# Tuning an antibody interface against a MADF domain

The target was a MADF domain-containing protein from Rhipicephalinae, possibly just one domain of it.

Target sequence: MDVEAFLEEVRLYPFLYDKTLPNYKDKEEKMNRWDLIGVLFGLTGMQAMLKFKNVRDRWMKIVSGVESSTRSGAPGNAGKIKWPLFAIIDNILRRTPHYAEK

Starting antibody Fv, numbered sequentially along each chain: VH: QVQLEQSGAEVKKPGSSVKVSCKASGPNAKRYFTSWVRQAPGQGLEWMGRIHPLSGTTNYAQKFQGRVTFTADKSTATSYMELRSLKSEDTAVYYCARADSDITPISFEVWGLGTTVTVSS VL: DIVMTQSPLSLPVIPGEPASISCRSSQSLLYGNKYNLLDWYLQKPGQSPQLLIYLASNRASGVPDRFSGSGSGTDFTLTISRVEAEDVGVYYCLQSLQAFEYTFGGGTKLEIK

Computed backbone of the complex, before any changes:
């Protein structure tokens, strides 16, 4: 799954998503990094940035309770996350202070 | 400061397969794509494909699609390249290579020492 | 596939003099109007390749400043301002614009006259 490798590559560069880091506000440096990640996967920098945004937005909906993380509803499945990418993106984003706070 | 250690030389018969290992050690040993590059005697370099050691994601150059398989063992930070249906033209040194810096993910900053595979009848 | 053509195939030099190696691609390597996705590698005799120049013009860590890369689009040059004996080996360019189908140039052998 190229999305898993993509998220692992983004994880190497926390300044793309952690606003406590010095380069987070540097729009040009962030876009340059999105370009370099994009080229690795045959994407533009904008496509790479949007791909991450889509994964992050879904993660935010799950952790806020807006989107059900489990559809089966069967006993024993309650509270389980069905989204295969959740463990990866949760590990990335729960370590960033501004996503962990209200 | 990542180091890549490759398995020893192999002598193989045509039609058989070979599996070469590449163990990464040092910081971020598991976090970069590992590429495989080969070099036939007296010839240039040829990119074969890559594997991400954490995700298992693989990409193969068209020439090798269907004949090569990359695998990884996350617990040992070791990648493997298996080439099947060996022919004499597969005689080469096989390198693993990868990025090791925050500057560019596409450049091969670190290389293994290479594994010589000889295919002869 | 993007074809990479290097010239010359062999380059005898006198130590202390400059050297210049050409790499030409069959299509532009300029990505996003920002980056030329072209690397230069040196393989010294009996050794693995080593990265010299990335993104056409940036020296890799530990590479002496006598090495420089230039060019854009389809035409690229590696320049050594003053050749030293340790610079002997085969120089390869690499394109990484074509995702999942990276190609090297055929190589340029630099040797001492």
């Amino acid at each position: 799954m190229d999305v898993e490798a993509f998220l692992e590559e983004v994880r190497l560069y926390p300044f793309l998503y952690d606003k406590t880091l010095p380069n987070y506000k540097d729009k040009e440096e962030k876009m340059n990094r999105w370009d370099l990640i994009g080229v690795l996967f045959g994407l533009t920098g904008m496509q790479a940035m949007l791909k991450f945004k889509n994964v992050r937005d879904r993660w935010m909906k799950i952790v806020s309770g807006v989107e059900s993380s489990t559809r089966s509803g069967a006993p024993g499945n309650a509270g389980k996350i069905k989204w295969p990418l959740f463990a990866i993106i949760d590990n990335i984003l729960r370590r960033t202070p501004h996503y962990a706070e209200k | 400061q990542v180091q890549l250690e490759q398995s020893g030389a192999e002598v193989k018969k045509p039609g058989s397969s070979v599996k070469v290992s590449c163990k990464a050690s040092g910081p971020n040993a598991k976090r970069y794509f590992t590429s495989w590059v080969r070099q036939a005697p007296g010839q240039g370099l040829e990119w074969m494909g890559r594997i991400h050691p954490l995700s298992g994601t693989t990409n193969y150059a068209q020439k090798f699609q269907g004949r090569v398989t990359f695998t990884a063992d996350k617990s040992t930070a070791t990648s493997y390249m298996e080439l099947r249906s060996l022919k004499s033209e597969d005689t080469a040194v096989y390198y693993c290579a990868r990025a090791d810096s925050d500057i560019t993910p596409i450049s091969f900053e670190v290389w293994g020492l290479g594994t010589t595979v000889t295919v002869s009848s | 596939d993007i074809v990479m053509t290097q010239s010359p195939l062999s380059l005898p030099v006198i130590p202390g003099e400059p050297a210049s190696i050409s790499c030409r691609s069959s299509q532009s390597l300029l990505y996003g109007n920002k980056y030329n996705l072209l690397d230069w590698y040196l393989q010294k005799p009996g050794q693995s390749p080593q990265l010299l120049i990335y993104l056409a013009s940036n020296r890799a860590s530990g590479v002496p400043d006598r090495f420089s890369g230039s060019g854009s689009g389809t035409d690229f040059t590696l320049t050594i301002s003053r050749v030293e004996a340790e610079d002997v080996g085969v120089y390869y360019c690499l394109q990484s614009l074509q995702a999942f189908e990276y190609t090297f140039g055929g190589g340029t052998k630099l040797e001492i006259k």

All structures and binding effects described here were computed by a model, not measured.

## Light-chain CDR1 and heavy-chain CDR2

The first step paired heavy-chain S55G with light-chain Y35R. The serine had rested against target E4 and A5, while the tyrosine lay across target N32, D35 and L36 and hydrogen-bonded to N32. Predicted affinity decreased, so the starting design remained the reference, the best so far. The arginine formed a salt bridge with D35 but let go of N32, and the glycine only grazed E4. Lost packing may have outweighed the new charge pair.

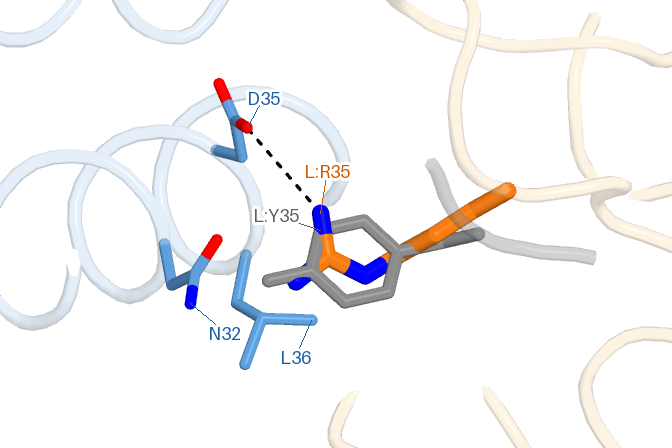
Light-chain Y35R beside target N32, D35 and L36, with the old side chain in gray, the new one in orange and target residues in blue. Throughout, dashed lines are the polar contacts of just the one model drawn; a bond that most other predictions lack is treated as absent in the text.

Next, light-chain Y35F removed only the hydroxyl that had bonded to target N32. This was a better predicted binder and became the reference. The ring still covered target N32, D35 and L36; elsewhere, heavy-chain N28 reached target L12 and heavy-chain R31 formed a salt bridge with target E8. The hydroxyl's bond perhaps had not repaid the cost of shedding water.

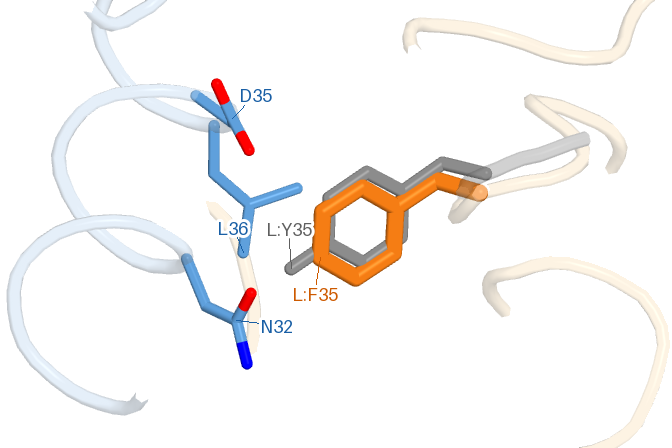
Light-chain Y35F with target N32, D35 and L36.

Heavy-chain T57A trimmed a threonine that hydrogen-bonded to target D2 and leaned on both D2 and A5. Predicted affinity held about steady, and the swap was not kept. Alanine only brushed those residues, suggesting that the threonine's contacts were worth little.

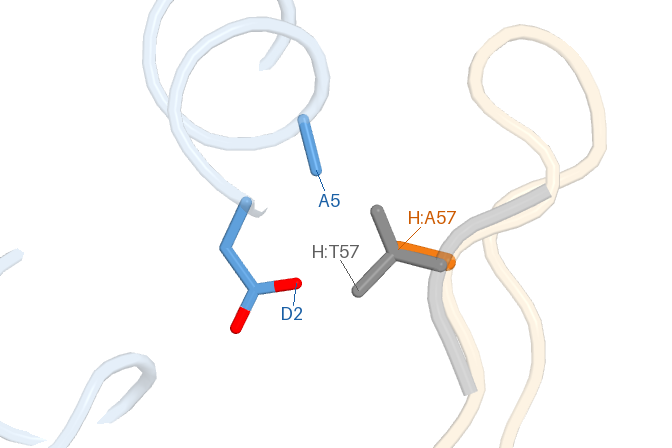
Heavy-chain T57A near target D2 and A5.

## The CDR3 loops and the target's first helix

The following step combined heavy-chain T104L and light-chain S96F. The threonine had skimmed target R33 and L36, and the serine target V39. The modelled interaction got much weaker, and both swaps were dropped. Neither larger side chain made more than a glancing contact, while heavy-chain R31 lost its bridge to target E8. Added bulk at either site may have displaced the loops.

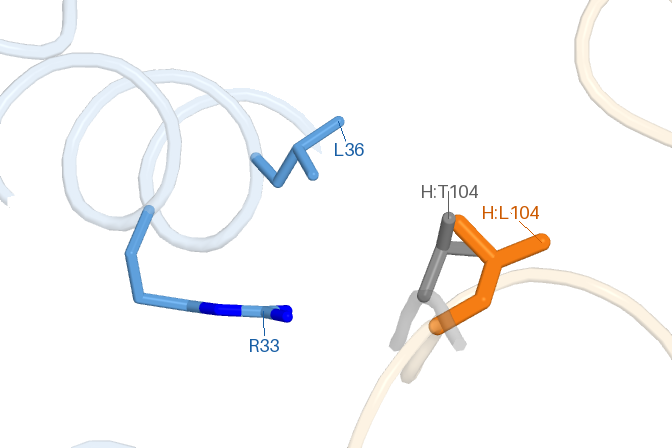
Heavy-chain T104L beside target R33 and L36.

Heavy-chain R31S removed the arginine that paired with target E8 and lay against target R11 and L12. There was no clear predicted gain or loss, so arginine stayed. Serine touched only L12. Losing the attraction to E8 was plausibly offset by relief from the nearby positive charge of R11.

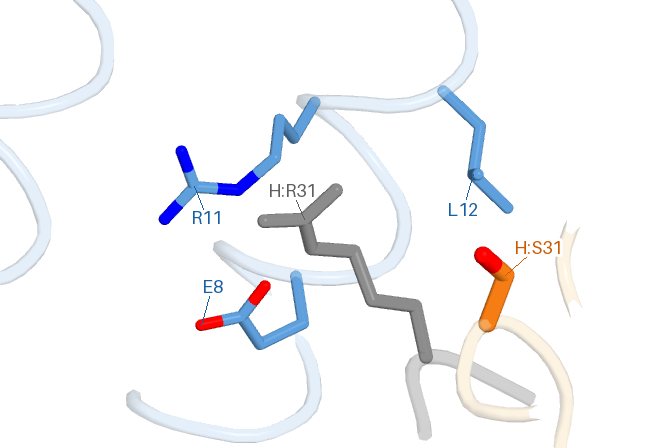
Heavy-chain R31S with target E8, R11 and L12.

Heavy-chain F33L and S55N came together. The phenylalanine had spanned target A5, L40 and F41, and the serine sat against target E4 and A5. A large predicted loss followed, leaving the reference unchanged. Leucine reached only L40, and asparagine traded the serine's packing for a hydrogen bond to target D2. The missing ring was a likely cause, since leucine covers less hydrophobic surface, though neither swap was tested alone.

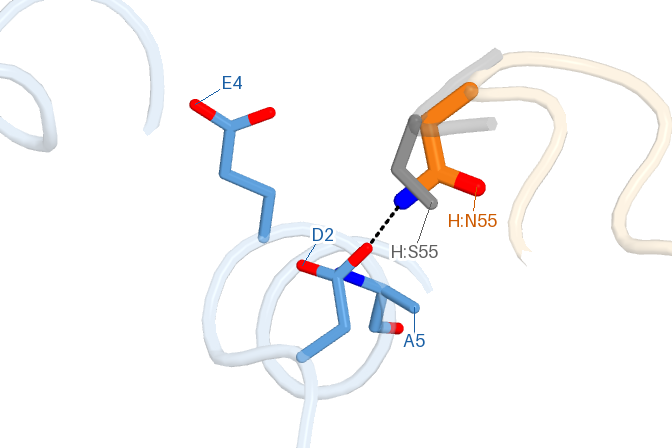
Heavy-chain S55N near target D2, E4 and A5.

Light-chain L97Y changed a residue with no lasting hold on the target. Modelled binding stayed about the same, and leucine was retained. Tyrosine found no steady partner either, so this position probably lay outside the working interface.

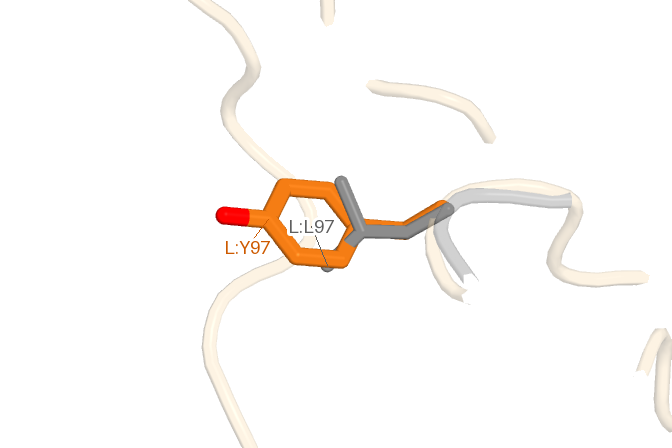
Light-chain L97Y, with no target residue near enough to draw.

With heavy-chain L54N, an amide replaced a leucine that rested on target E8. Predicted affinity hardly moved, and the reference stood. Asparagine hydrogen-bonded to E8, apparently an even trade for packing along the glutamate's side chain.

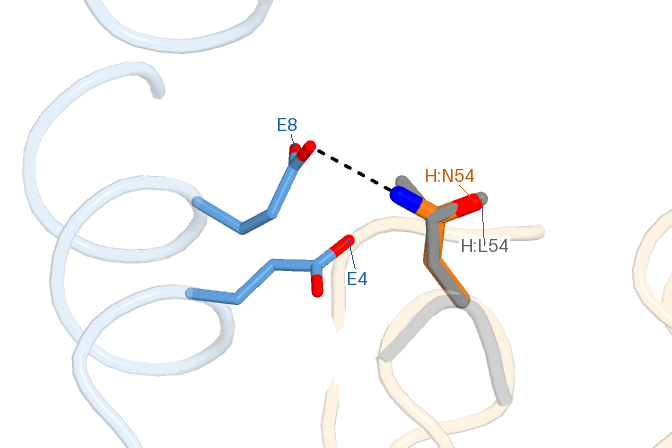
Heavy-chain L54N beside target E4 and E8.

## Heavy-chain CDR3 and the target's second helix

One step joined heavy-chain F33A and I103T with light-chain Y31L. The phenylalanine had covered target A5, L40 and F41, and the isoleucine's backbone had bonded to target R33. The tyrosine had lain on target D35 and V39 and bonded to the backbone of target L43. The combination was a far poorer predicted binder and was discarded. The model could not place the antibody reliably, so there were no new contacts to read. Removing the heavy-chain F33 ring was again a suspect.

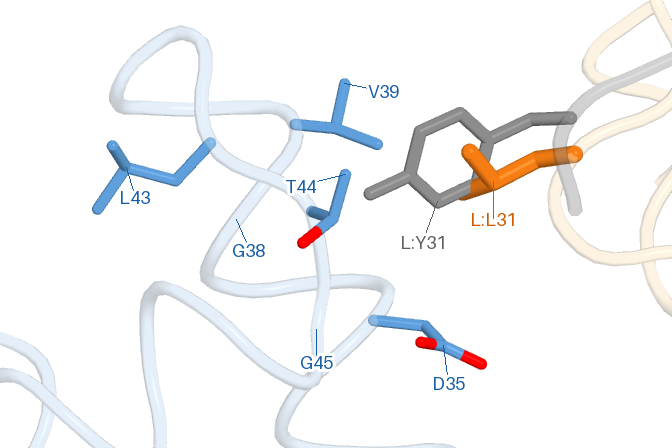
Light-chain Y31L with target D35, V39, L43 and their neighbors.

Light-chain Y31L was then paired with heavy-chain S101M's site left for a separate test: this step made heavy-chain S101M alone, lengthening a serine that scarcely reached target Y13. The modelled interaction was essentially unchanged, and the swap was set aside. Methionine settled against Y13, but light-chain F100 lost contact with target F41, which may have cancelled any benefit.

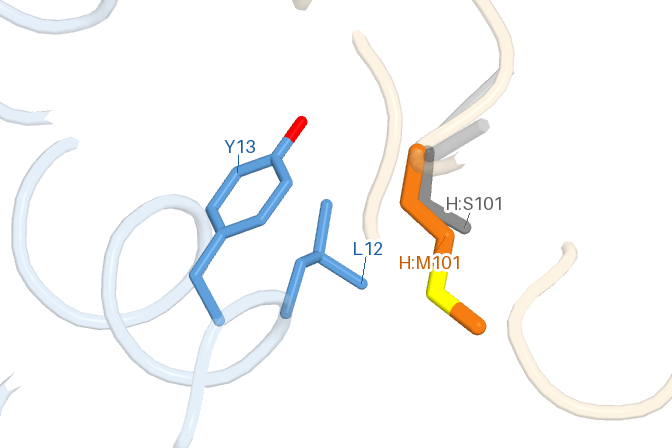
Heavy-chain S101M near target L12 and Y13.

Heavy-chain S101K then arrived with light-chain Y31L, replacing that same serine near target Y13 and the tyrosine that met target D35, V39 and L43. Predicted affinity increased, and both swaps entered the reference. Lysine lay against target L12 and Y13, whereas leucine only brushed D35 and V39. Heavy-chain P105 and I106 also gained contact with target I37 and L36, respectively. The lysine's long stem, the room left by the tyrosine, or both may have seated heavy-chain CDR3 more closely.

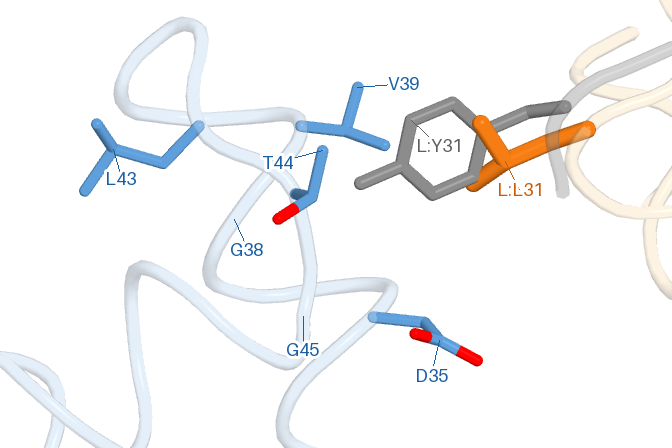
Light-chain Y31L beside target D35, G38, V39 and L43 through G45.

Heavy-chain R50S was tried alongside the light-chain reversion F35Y. The arginine had hydrogen-bonded to the backbone of target L40, and the phenylalanine covered target N32, D35 and L36. The pair was predicted to weaken binding greatly and was not kept. Tyrosine regained its bond to N32, but serine had no stable contact, and the new heavy-chain CDR3 packing on target I37 and L36 disappeared. Tyrosine had already fared worse here than phenylalanine, and losing the arginine's backbone bond probably added to the cost.

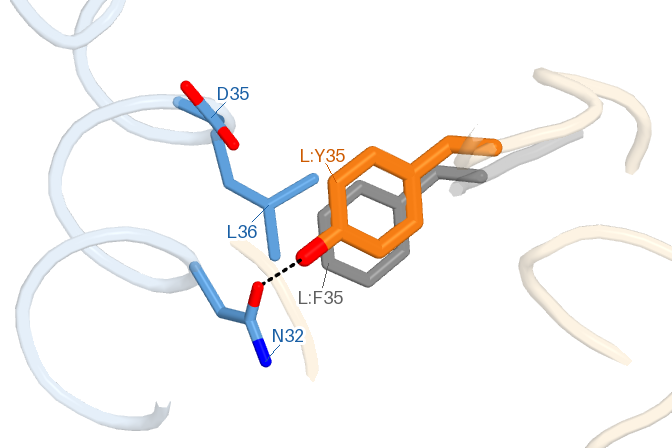
Light-chain F35Y with target N32, D35 and L36.

Light-chain F35S and F100M each removed a ring, the first from target N32, D35 and L36 and the second from target F41. Predicted binding was about level, so both phenylalanines stayed. Serine made no lasting contact, methionine still met F41, and light-chain L31 and A99 closed in on target V39. Such shifts may have compensated, implying that a ring at light-chain 35 was dispensable in this setting.

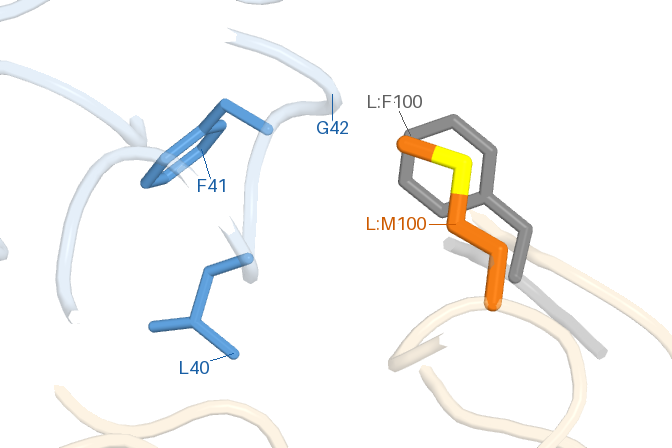
Light-chain F100M near target L40, F41 and G42.

## Around the rim and across the center

The next step combined heavy-chain K30G, T57A and T104N. K30 had no steady partner, T57 hydrogen-bonded to target D2, and T104 grazed target Y13 and R33. The modelled interaction got stronger, making this the reference. Glycine stayed clear of the target, alanine rested on D2, and asparagine skimmed target Y13 and L36. These contacts did not explain the predicted gain. T57A had been neutral alone, so the other swaps may have helped by altering loop shape.

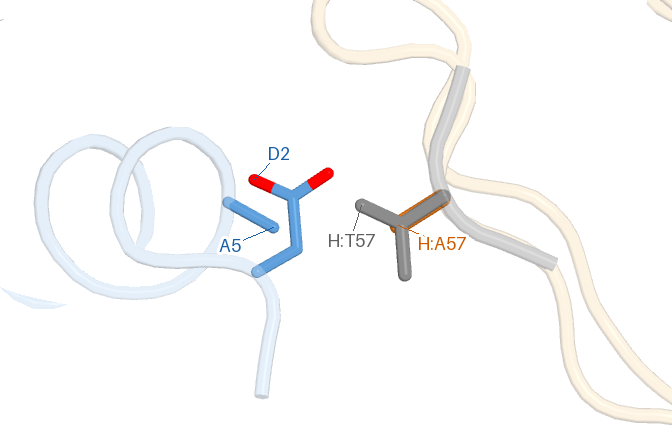
Heavy-chain T57A beside target D2 and A5.

Heavy-chain R31Y and I106F introduced aromatic rings. The arginine had bridged to target E8 and touched target R11 and L12, while the isoleucine sat on target L36 and V39. Predicted affinity decreased sharply, and neither swap was carried forward. Both rings kept the packing partners, but the salt bridge vanished, as did heavy-chain contacts from L54 to target E8 and from P105 to target Y13, along with S55's bond to target D2. Since R31S had shed that bridge harmlessly, excess bulk at one or both sites seemed the likelier cause.

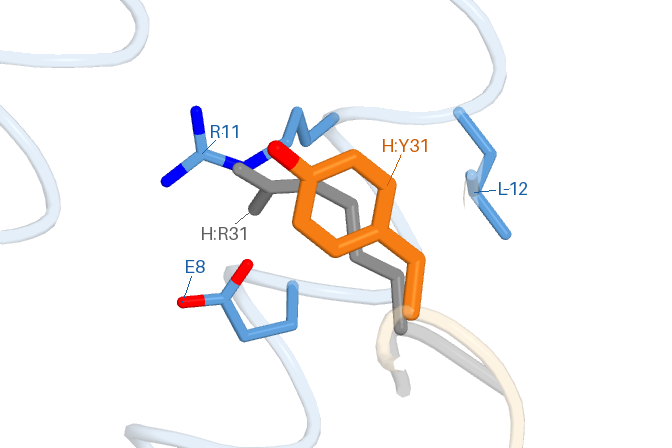
Heavy-chain R31Y with target E8, R11 and L12.

Light-chain K34I and L37A replaced a lysine that hydrogen-bonded to target N32 and paired with target D35, and a leucine that leaned on target V39. The result was a predicted loss, so the reference held. Isoleucine only grazed N32 and alanine fell short of the target. Fresh packing by light-chain A99 on target V39 and L40 apparently could not make up the difference.

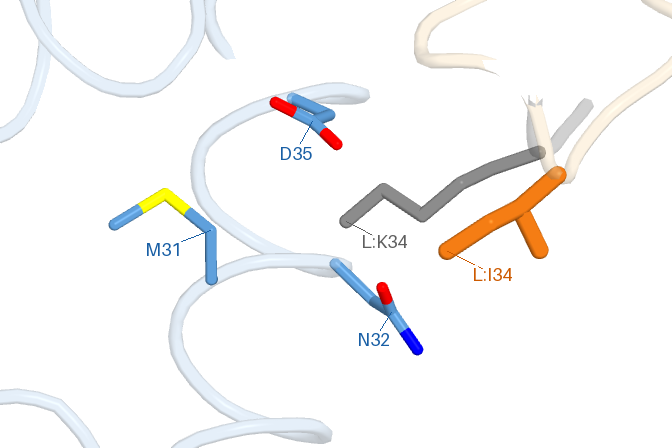
Light-chain K34I near target M31, N32 and D35.

## The interface as a whole

The best design carried heavy-chain K30G, T57A, S101K and T104N with light-chain Y31L and Y35F. It was a far better predicted binder than the start, with a confidently modelled interface.

Final sequence: VH: QVQLEQSGAEVKKPGSSVKVSCKASGPNAGRYFTSWVRQAPGQGLEWMGRIHPLSGATNYAQKFQGRVTFTADKSTATSYMELRSLKSEDTAVYYCARADKDINPISFEVWGLGTTVTVSS VL: DIVMTQSPLSLPVIPGEPASISCRSSQSLLLGNKFNLLDWYLQKPGQSPQLLIYLASNRASGVPDRFSGSGSGTDFTLTISRVEAEDVGVYYCLQSLQAFEYTFGGGTKLEIK

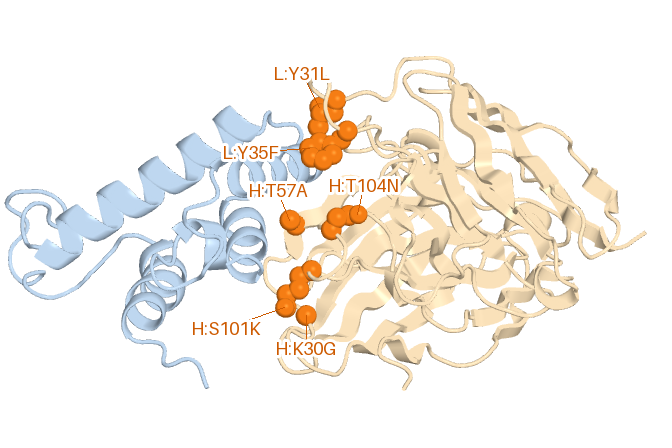
The final complex, with the target in pale blue, the antibody in pale orange and side chains that differ from the start as orange spheres.

The predictions favored hydrophobic cover over target L36, V39 and F41, supplied by an aromatic heavy-chain F33, the compact heavy-chain P105 and I106, and light-chain L37, L55 and F100. They also favored designs that kept long, basic side chains at heavy-chain 50, bonding to the backbone of target L40, and at light-chain 34, pairing with target D35. Heavy-chain K101 against target L12 and Y13 did well together with leucine at light-chain 31. Most of these preferences were inferred from combined swaps; the cleanest was phenylalanine over tyrosine at light-chain 35.

Heavy-chain 31, 54 and 57 tolerated smaller or more polar side chains, and a new hydrogen bond or salt bridge was no guarantee of a predicted gain. The combinations to avoid, by these predictions, were those that shrank heavy-chain F33 or R50, replaced heavy-chain S55, stripped light-chain K34 and L37, or put bulky hydrophobic groups at heavy-chain 31, 104 and 106 or light-chain 96.